Student: The target is Protein S100-A13, with this sequence: MAAAAEPLTELEVAIETVVTTFFTFAGQEGRKGSLSINEFKELATQQLPHLLKDVGSLDEKMRSLDVNQDSELKFNEYWRLIGELAKEIRKEKALEIRKK

The starting nanobody is: QVQLQESGGGLVQAGGSLRLSCAASEHKVVINAAGWFRQAPGKEREFVAAIRVIGGTTYYADSVKGRFTISRDNAKRTQYLQMSSLKPEDTAVYYCAAALRGYYLDSEADYDYWGQGTQVTVSS

Predicted structure:
Amino acid sequence: MAAAAEPLTELEVAIETVVTTFFTFAGQEGRKGSLSINEFKELATQQLPHLLKDVGSLDEKMRSLDVNQDSELKFNEYWRLIGELAKEIRKEKALEIRKK
Amino acid sequence: QVQLQESGGGLVQAGGSLRLSCAASEHKVVINAAGWFRQAPGKEREFVAAIRVIGGTTYYADSVKGRFTISRDNAKRTQYLQMSSLKPEDTAVYYCAAALRGYYLDSEADYDYWGQGTQVTVSS
């Protein structure tokens, strides 16, 4: 197989990084393939310190994302967090455009 | 600070096999790809093999295709290079490497973390 002849684009790598981030932190304790509360806090603190700096309680944030309330976040629930953060970034961009 | 450490190098006769391992000192570093490079005396360091963390797609230099196999245990964050049908030309210091992004897996510049190297010597 011809190695690296067609590199991934920056957007493709960004999406891959979101996925690898989840699996880097998930499954250290509890169930494989999901984030425990401790794993979620570690991910948030290490990987999202600036985007989640205004969140008052990571415990409450996790509860809001944990649809089935089993105290673990599956990938789809984690992806919803990513979507919420993207929407917040979009709102900030809209405000910058309106100034002046 | 992330340090990669190779192990498993040594002296082996031509036609033999050897398995290299690479472990990271920091387990929470997010990487998209892992790779192996080698440098023979008097030559530039060259690409040997790489693997993407997601999906496990592998890449090989033409000189090692069919003889070397890269693999990764993502749970242990450890990568391996299984070397078979070794030739004297495979004699080199072997380096493991990790890429945060992994745009061009055969390019040294794409790798952010490097091991100190392990010697593999293939005698005839």
């Amino acid at each position: 197989m011809a190695a690296a002849a067609e590199p991934l684009t920056e957007l493709e790598v960004a999406i891959e990084t979101v996925v690898t981030t989840f699996f880097t932190f998930a499954g250290q304790e509890g169930r494989k393939g999901s984030l425990s509360i401790n794993e979620f806090k570690e991910l948030a603190t290490q990987q999202l310190p600036h985007l989640l700096k205004d969140v008052g309680s990571l415990d409450e944030k996790m509860r809001s994302l944990d649809v089935n309330q089993d105290s673990e976040l599956k990938f789809n629930e984690y992806w919803r967090l990513i979507g919420e953060l993207a929407k917040e970034i979009r709102k900030e961009k809209a405000l910058e455009i309106r100034k002046k | 600070q992330v340090q990669l450490q190779e192990s498993g190098g040594g002296l082996v006769q031509a036609g033999g096999s050897l398995r290299l391992s690479c472990a990271a000192s920091e387990h929470k570093v997010v990487i998209n790809a892992a790779g192996w490079f080698r440098q023979a005396p008097g030559k530039e360091r060259e690409f040997v093999a790489a693997i993407r963390v997601i999906g496990g797609t592998t890449y090989y230099a033409d000189s090692v295709k069919g003889r070397f196999t890269i693999s990764r245990d993502n749970a242990k964050r450890t990568q391996y290079l299984q070397m078979s049908s070794l030739k004297p030309e495979d004699t080199a210091v072997y380096y493991c490497a990790a890429a945060l992004r992994g745009y061009y897996l055969d390019s040294e510049a794409d790798y952010d973390y490097w091991g100190q190297g392990t010697q593999v010597t293939v005698s005839s």

Tutor: All structures and binding effects here are computational predictions, with no experimental measurements behind them.

Student: Numbering each chain sequentially, what does I31P do in the nanobody's CDR1?

Tutor: It is predicted to impair binding severely, and the starting design remains the current lead. I31 only grazes target T20, yet with proline no reliable bound arrangement emerges. So little contact cannot explain the loss. Proline restricts the backbone and lacks an amide hydrogen, so it may distort the loop carrying binder V30 and N32, which both sit against the target.

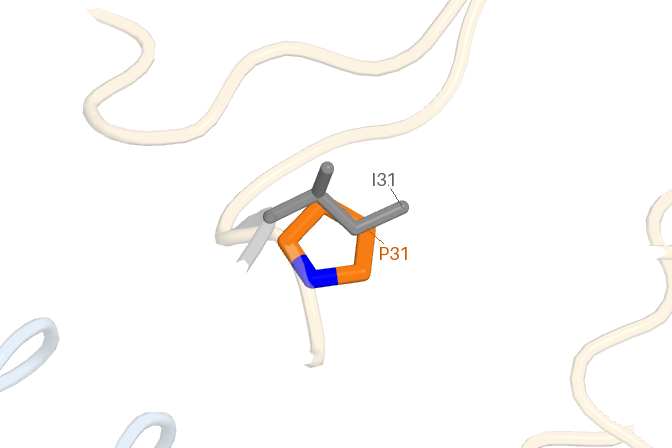
The I31P site, with no target residue near enough to draw; close-ups show old side chains in gray, new ones in orange and target residues in blue. In every panel, a dashed line is a polar contact in that particular model; the text follows the consensus of the predictions, so the two can differ.

Student: What about Y103R in CDR3?

Tutor: Predicted affinity increases, making this mutant the current lead. The tyrosine rests against target E10 and V13. Arginine keeps both contacts, reaches T9, hydrogen-bonds to the backbone of L8 and forms a salt bridge with E10. Binder R101 also gains a salt bridge to E10. This acidic spot seems to suit a long, positively charged side chain.

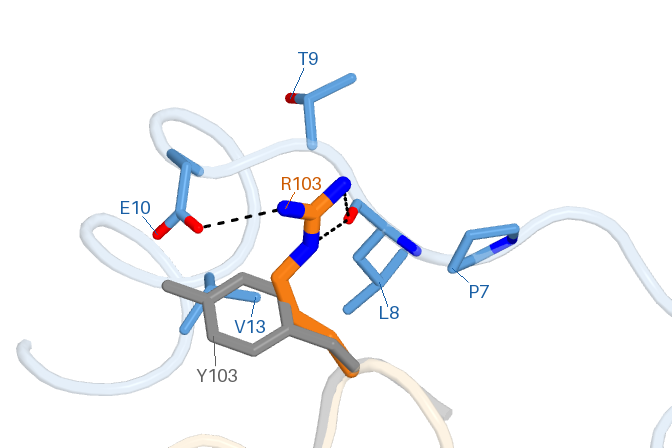
Y103R beside target P7, L8, T9, E10 and V13.

Student: How does I54V in CDR2 compare?

Tutor: It scores level with the current lead, so I54 stays. Isoleucine lies against target E16, V19 and T20. Valine, one carbon smaller, keeps E16 and T20 but loses V19, a contact that appears dispensable here.

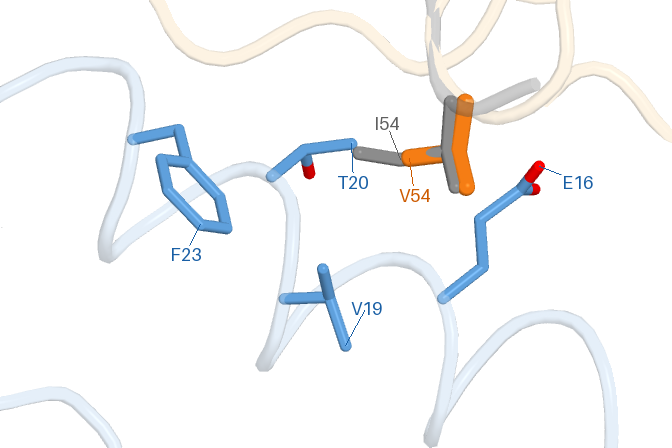
I54V with target E16, V19, T20 and F23.

Student: And D106I in CDR3?

Tutor: Predicted affinity is essentially unchanged, and the change is not kept. The aspartate has no persistent partner, while isoleucine meets target A4. A small hydrophobic contact near the target's probably flexible N-terminus may be worth little.

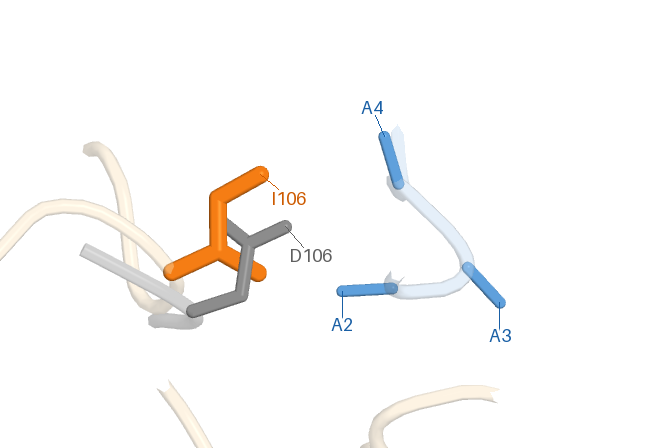
D106I near target A2, A3 and A4.

Student: What happens with R103L?

Tutor: The mutant scores below the current lead. Leucine still lies against target E10 and V13, but the salt bridge, the hydrogen bond to L8 and the T9 contact all disappear. That suggests arginine's charged tip supplies something that hydrophobic contact cannot replace.

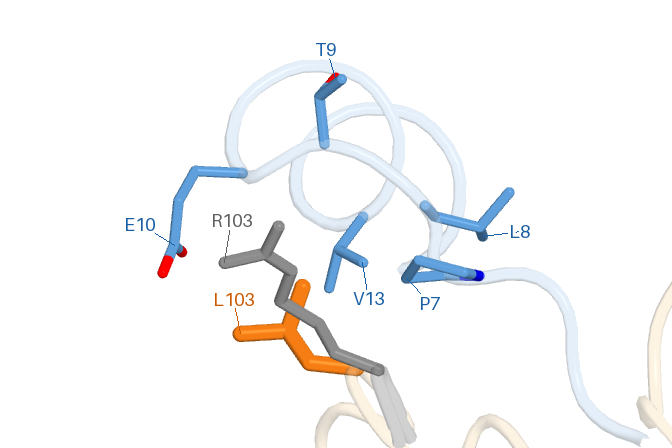
R103L among target P7, L8, T9, E10 and V13.

Student: What does R52Y do in CDR2?

Tutor: Predicted affinity decreases sharply. R52 leans on target L8 and forms a salt bridge with E16, whereas the tyrosine mutant has no trustworthy placement on the target. A neutral ring cannot reproduce the charge pairing, which is a likely cause.

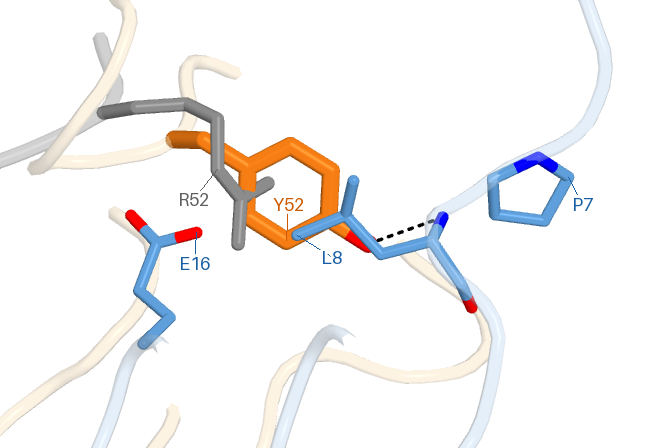
R52Y with target P7, L8 and E16.

Student: Suppose N32Y in CDR1, I54S in CDR2 and R103H in CDR3 come together.

Tutor: The combination scores far below the current lead, and its binding mode is unresolved. In the lead, N32 touches target E16 and hydrogen-bonds to T17 and T20, I54 covers E16, V19 and T20, and R103 pairs with E10. Tyrosine is much bulkier than asparagine, serine offers little hydrophobic surface, and histidine is short and mostly neutral. Any of these could matter, but their effects cannot be separated.

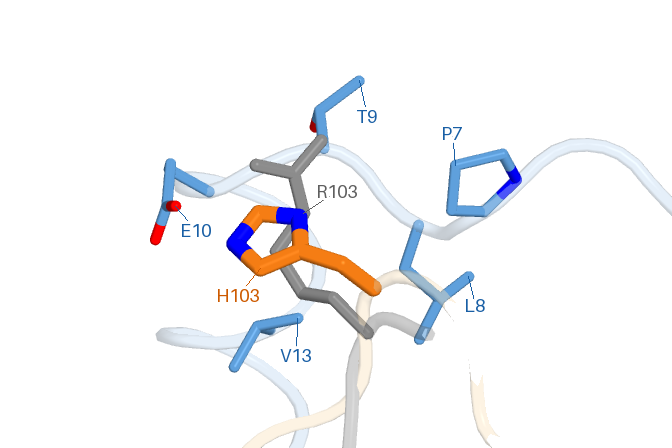
R103H, with the mutant laid onto the earlier design's pose, beside target P7, L8, T9, E10 and V13.

Student: How about Y104F in CDR3?

Tutor: There is no appreciable difference in predicted binding, so Y104 stays. Both rings rest on target P7. The tyrosine hydroxyl, which is all that distinguishes them, apparently adds little.

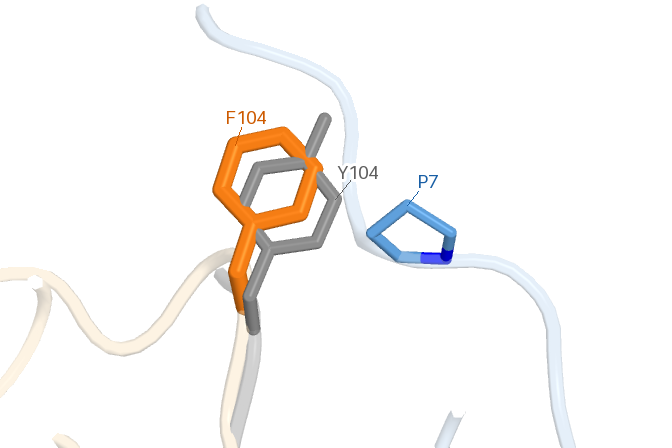
Y104F next to target P7.

Student: What is the effect of V53S in CDR2?

Tutor: This change is predicted to impair binding. Valine sits against target T20, which serine hardly reaches. Elsewhere, binder V30 loses its contact with target T24, and framework R77 loses its hydrogen bond to the T24 backbone. The branched, nonpolar valine may help seat the surrounding loops on that helix.

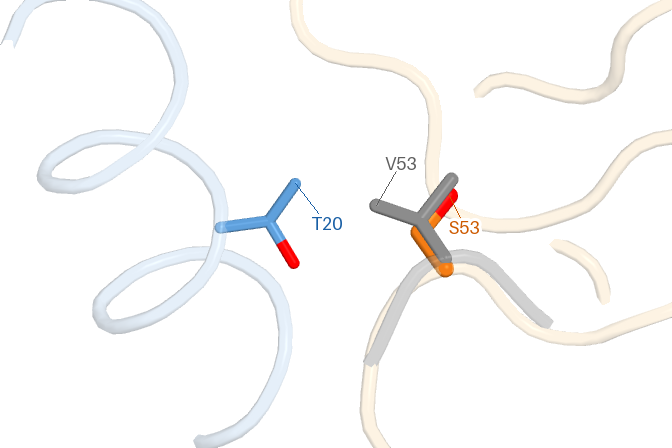
V53S next to target T20.

Student: And R52M?

Tutor: The predicted drop in affinity is large, and no dependable complex emerges. Methionine is long and flexible like arginine, but cannot form the salt bridge with target E16. Taken with the tyrosine result, this suggests the position needs arginine's charged group as well as its reach.

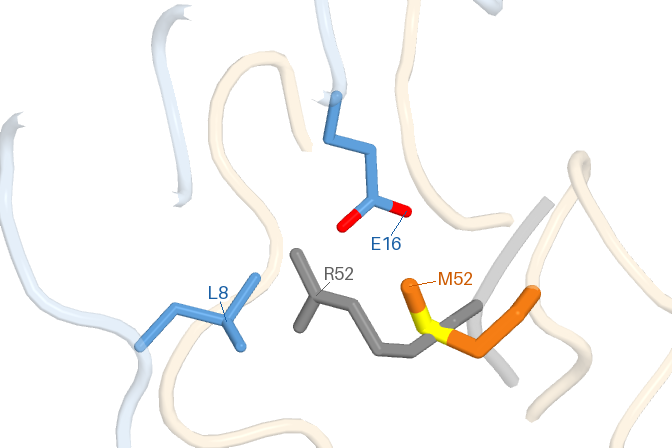
R52M with target L8 and E16.

Student: What does G55R do in CDR2?

Tutor: It is predicted to improve binding and joins R103 in the current lead. Neither glycine nor arginine holds a lasting target contact here, so direct contacts do not explain the gain. Neighboring binder I54 does newly reach target F23. Arginine might adjust the loop, or its charge might complement the acidic surface around target E16.

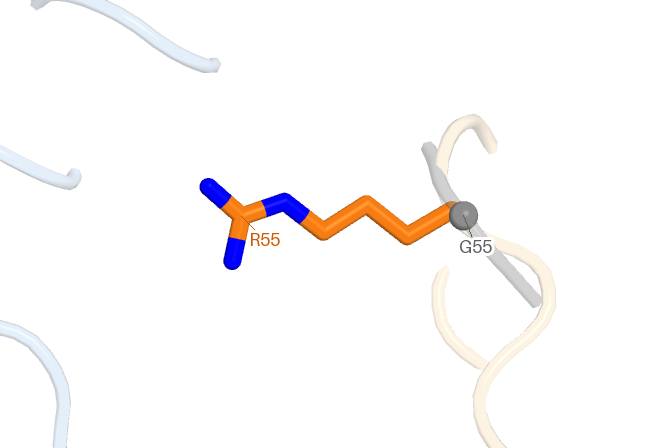
The G55R site, with no target residue near enough to draw.

Student: With R55 present, how does R103L fare?

Tutor: Predicted affinity decreases, as it does without R55. Leucine now touches target T9 and E10, but loses V13, the E10 salt bridge and the L8 hydrogen bond. Its contacts differ between the two backgrounds, while the missing polar interactions are common to both and are the likelier cause.

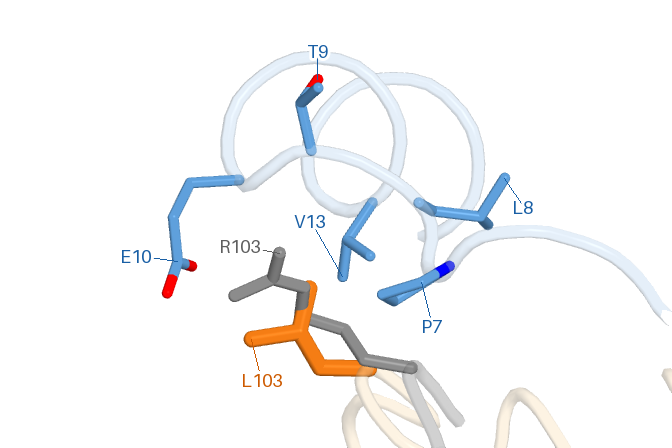
R103L beside target P7, L8, T9, E10 and V13.

Student: What about R103I?

Tutor: This too scores below the current lead. Of arginine's partners on the target, L8, T9, E10 and V13, isoleucine retains only V13. A backbone hydrogen bond appears between binder D62 and target M1, but evidently does not compensate.

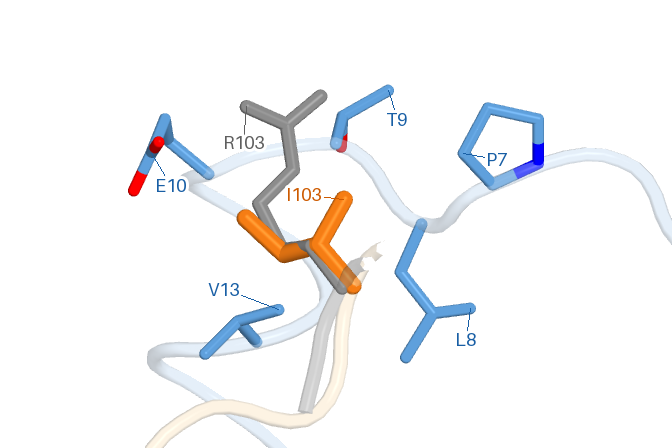
R103I with target P7, L8, T9, E10 and V13.

Student: What if V30Q and N32L in CDR1 are combined with Y59W in CDR2?

Tutor: Together they are predicted to impair binding greatly, leaving no credible docked structure. In the current lead, V30 nestles against target T20, T21 and T24, N32 hydrogen-bonds to T17 and T20, and Y59 just brushes A3 and A5. Leucine's side chain cannot make those hydrogen bonds, and glutamine is longer and more polar than valine. Both mutants that replace N32 fare badly, but neither isolates it.

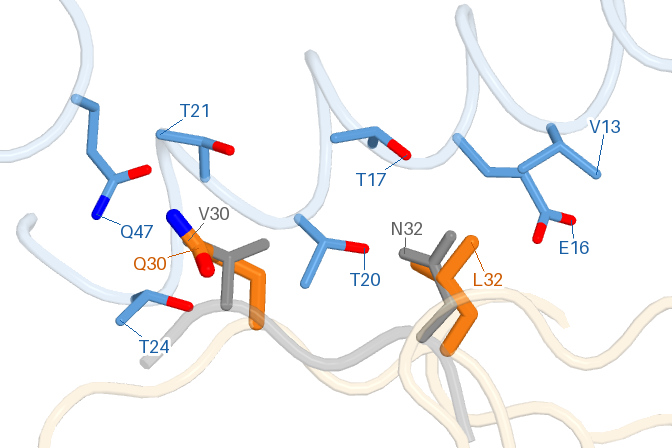
V30Q and N32L with target V13, E16, T17, T20, T21, T24 and Q47.

Student: And I54N with Y59W and D106M?

Tutor: Predicted affinity decreases for this set. Asparagine touches target T20 and hydrogen-bonds to it and to the E16 backbone, but gives up isoleucine's contacts with V19 and F23. W59 only skims target A5, much as tyrosine skims A3 and A5. M106 settles against target A2, which aspartate scarcely touches. The new hydrogen bonds may not repay the lost hydrophobic contact, though no single change can be blamed.

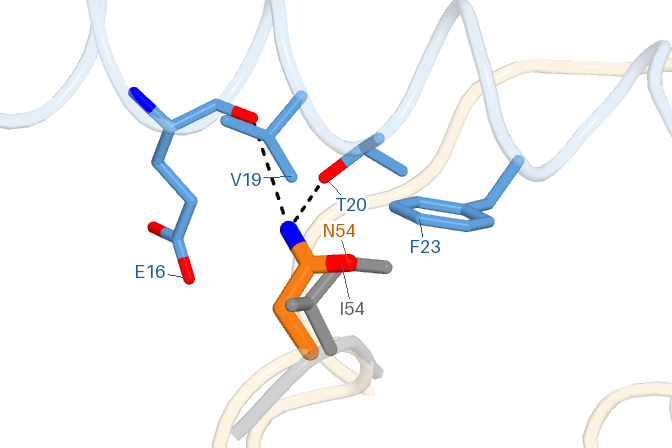
I54N among target E16, V19, T20 and F23.

Student: What does the reversion R103Y do?

Tutor: It scores below the current lead, so arginine stays. Tyrosine again rests on target E10 and V13, without the salt bridge, the L8 hydrogen bond or the T9 contact. Binder R101 also loses its salt bridge to E10. This mirrors Y103R and suggests that R103 helps its neighbor engage the same glutamate.

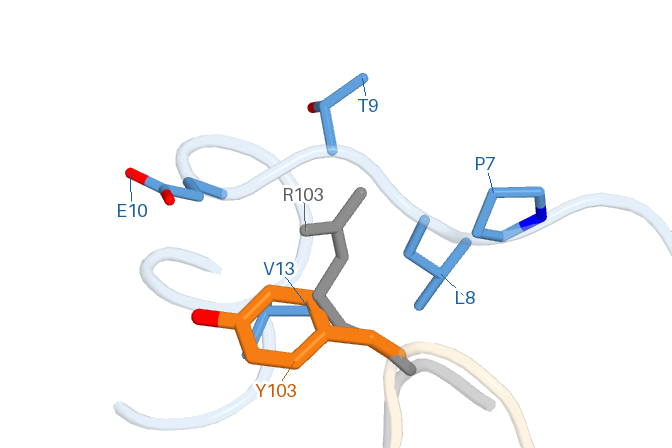
R103Y beside target P7, L8, T9, E10 and V13.

Student: How does I54V do alongside L100M and Y104T in CDR3?

Tutor: Predicted affinity increases, and all three changes enter the current lead. V54 keeps target V19 and T20 but lets go of F23. M100 lightly touches target T17, where leucine has no regular partner, and T104 only grazes P7, on which tyrosine rests. Binder R103 gains a backbone-to-backbone hydrogen bond with target L8, while losing its packing against T9 and E10, though the salt bridge remains. I54V alone makes no difference in an earlier background, so a resettling of CDR3 is plausible, but no one change can take the credit.

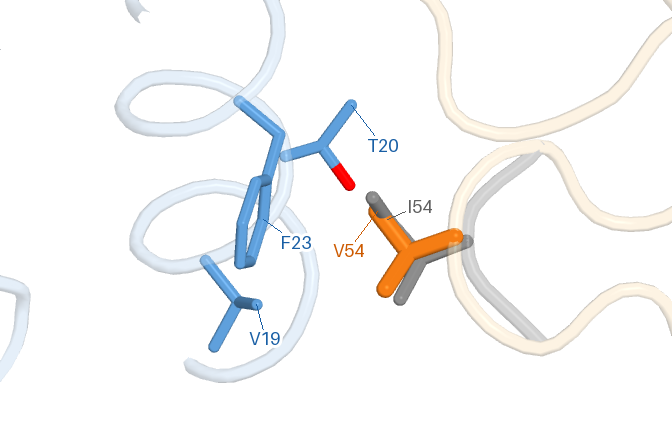
I54V with target V19, T20 and F23.

Student: What about R55E?

Tutor: It is predicted to impair binding heavily, so R55 stays. In the current lead, arginine just reaches target E16. Glutamate has no stable contact, and although binder R103 regains packing against target E10, the mutant is not rescued. Repulsion from E16 is a reasonable inference: at this position, positive scores above neutral glycine, and negative scores far below positive.

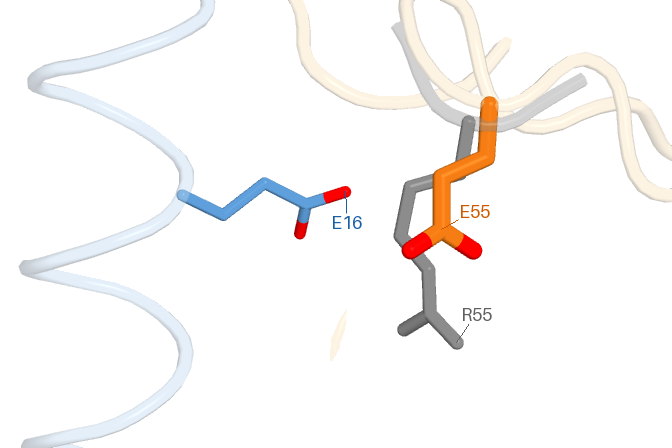
R55E near target E16.

Student: Which design comes out best overall?

Tutor: The one carrying I54V, G55R, L100M, Y103R and Y104T. It scores far above the starting design, with moderate confidence in its predicted interface. Its sequence is: QVQLQESGGGLVQAGGSLRLSCAASEHKVVINAAGWFRQAPGKEREFVAAIRVVRGTTYYADSVKGRFTISRDNAKRTQYLQMSSLKPEDTAVYYCAAAMRGRTLDSEADYDYWGQGTQVTVSS

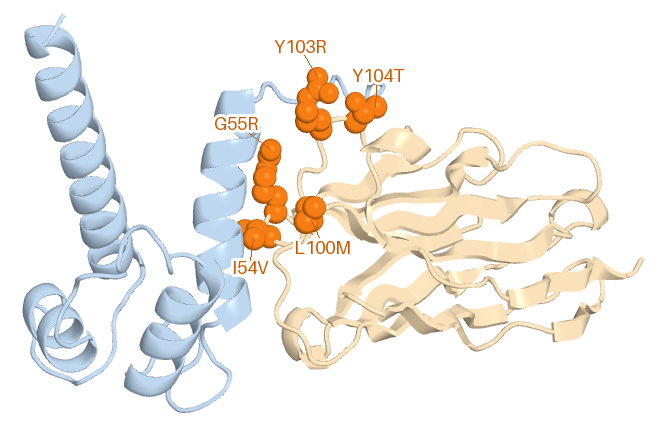
The whole final complex, with the target in pale blue, the binder in pale orange and side chains that differ from the start as orange spheres.

Student: So what does this target want from a binder?

Tutor: The predictions favor positive charge facing the glutamates of its first helix. Binder R52 pairs with target E16, and R55 adds charge nearby. R101 and R103 pair with target E10 and lie against V13, with R103 also hydrogen-bonding to the L8 backbone. Binder K28 forms another salt bridge, to target E42, though no mutant tests it.

Further along the helix, the predictions favor compact side chains: valine at binder 53, and valine or isoleucine at 54, around target V19 and T20. Binder V30 covers target T20, T21 and T24, and N32 hydrogen-bonds to T17 and T20. Both look worth keeping, although they are only changed in combinations. Binder positions 104 and 106 appear more tolerant.

The predictions disfavor neutral replacements for R52 or R103, negative charge at 55, proline at 31 and serine at 53. Extra contact with the target's N-terminal tail brings no evident benefit, so the predictions favor preserving the charge pairs and the close fit along the helix.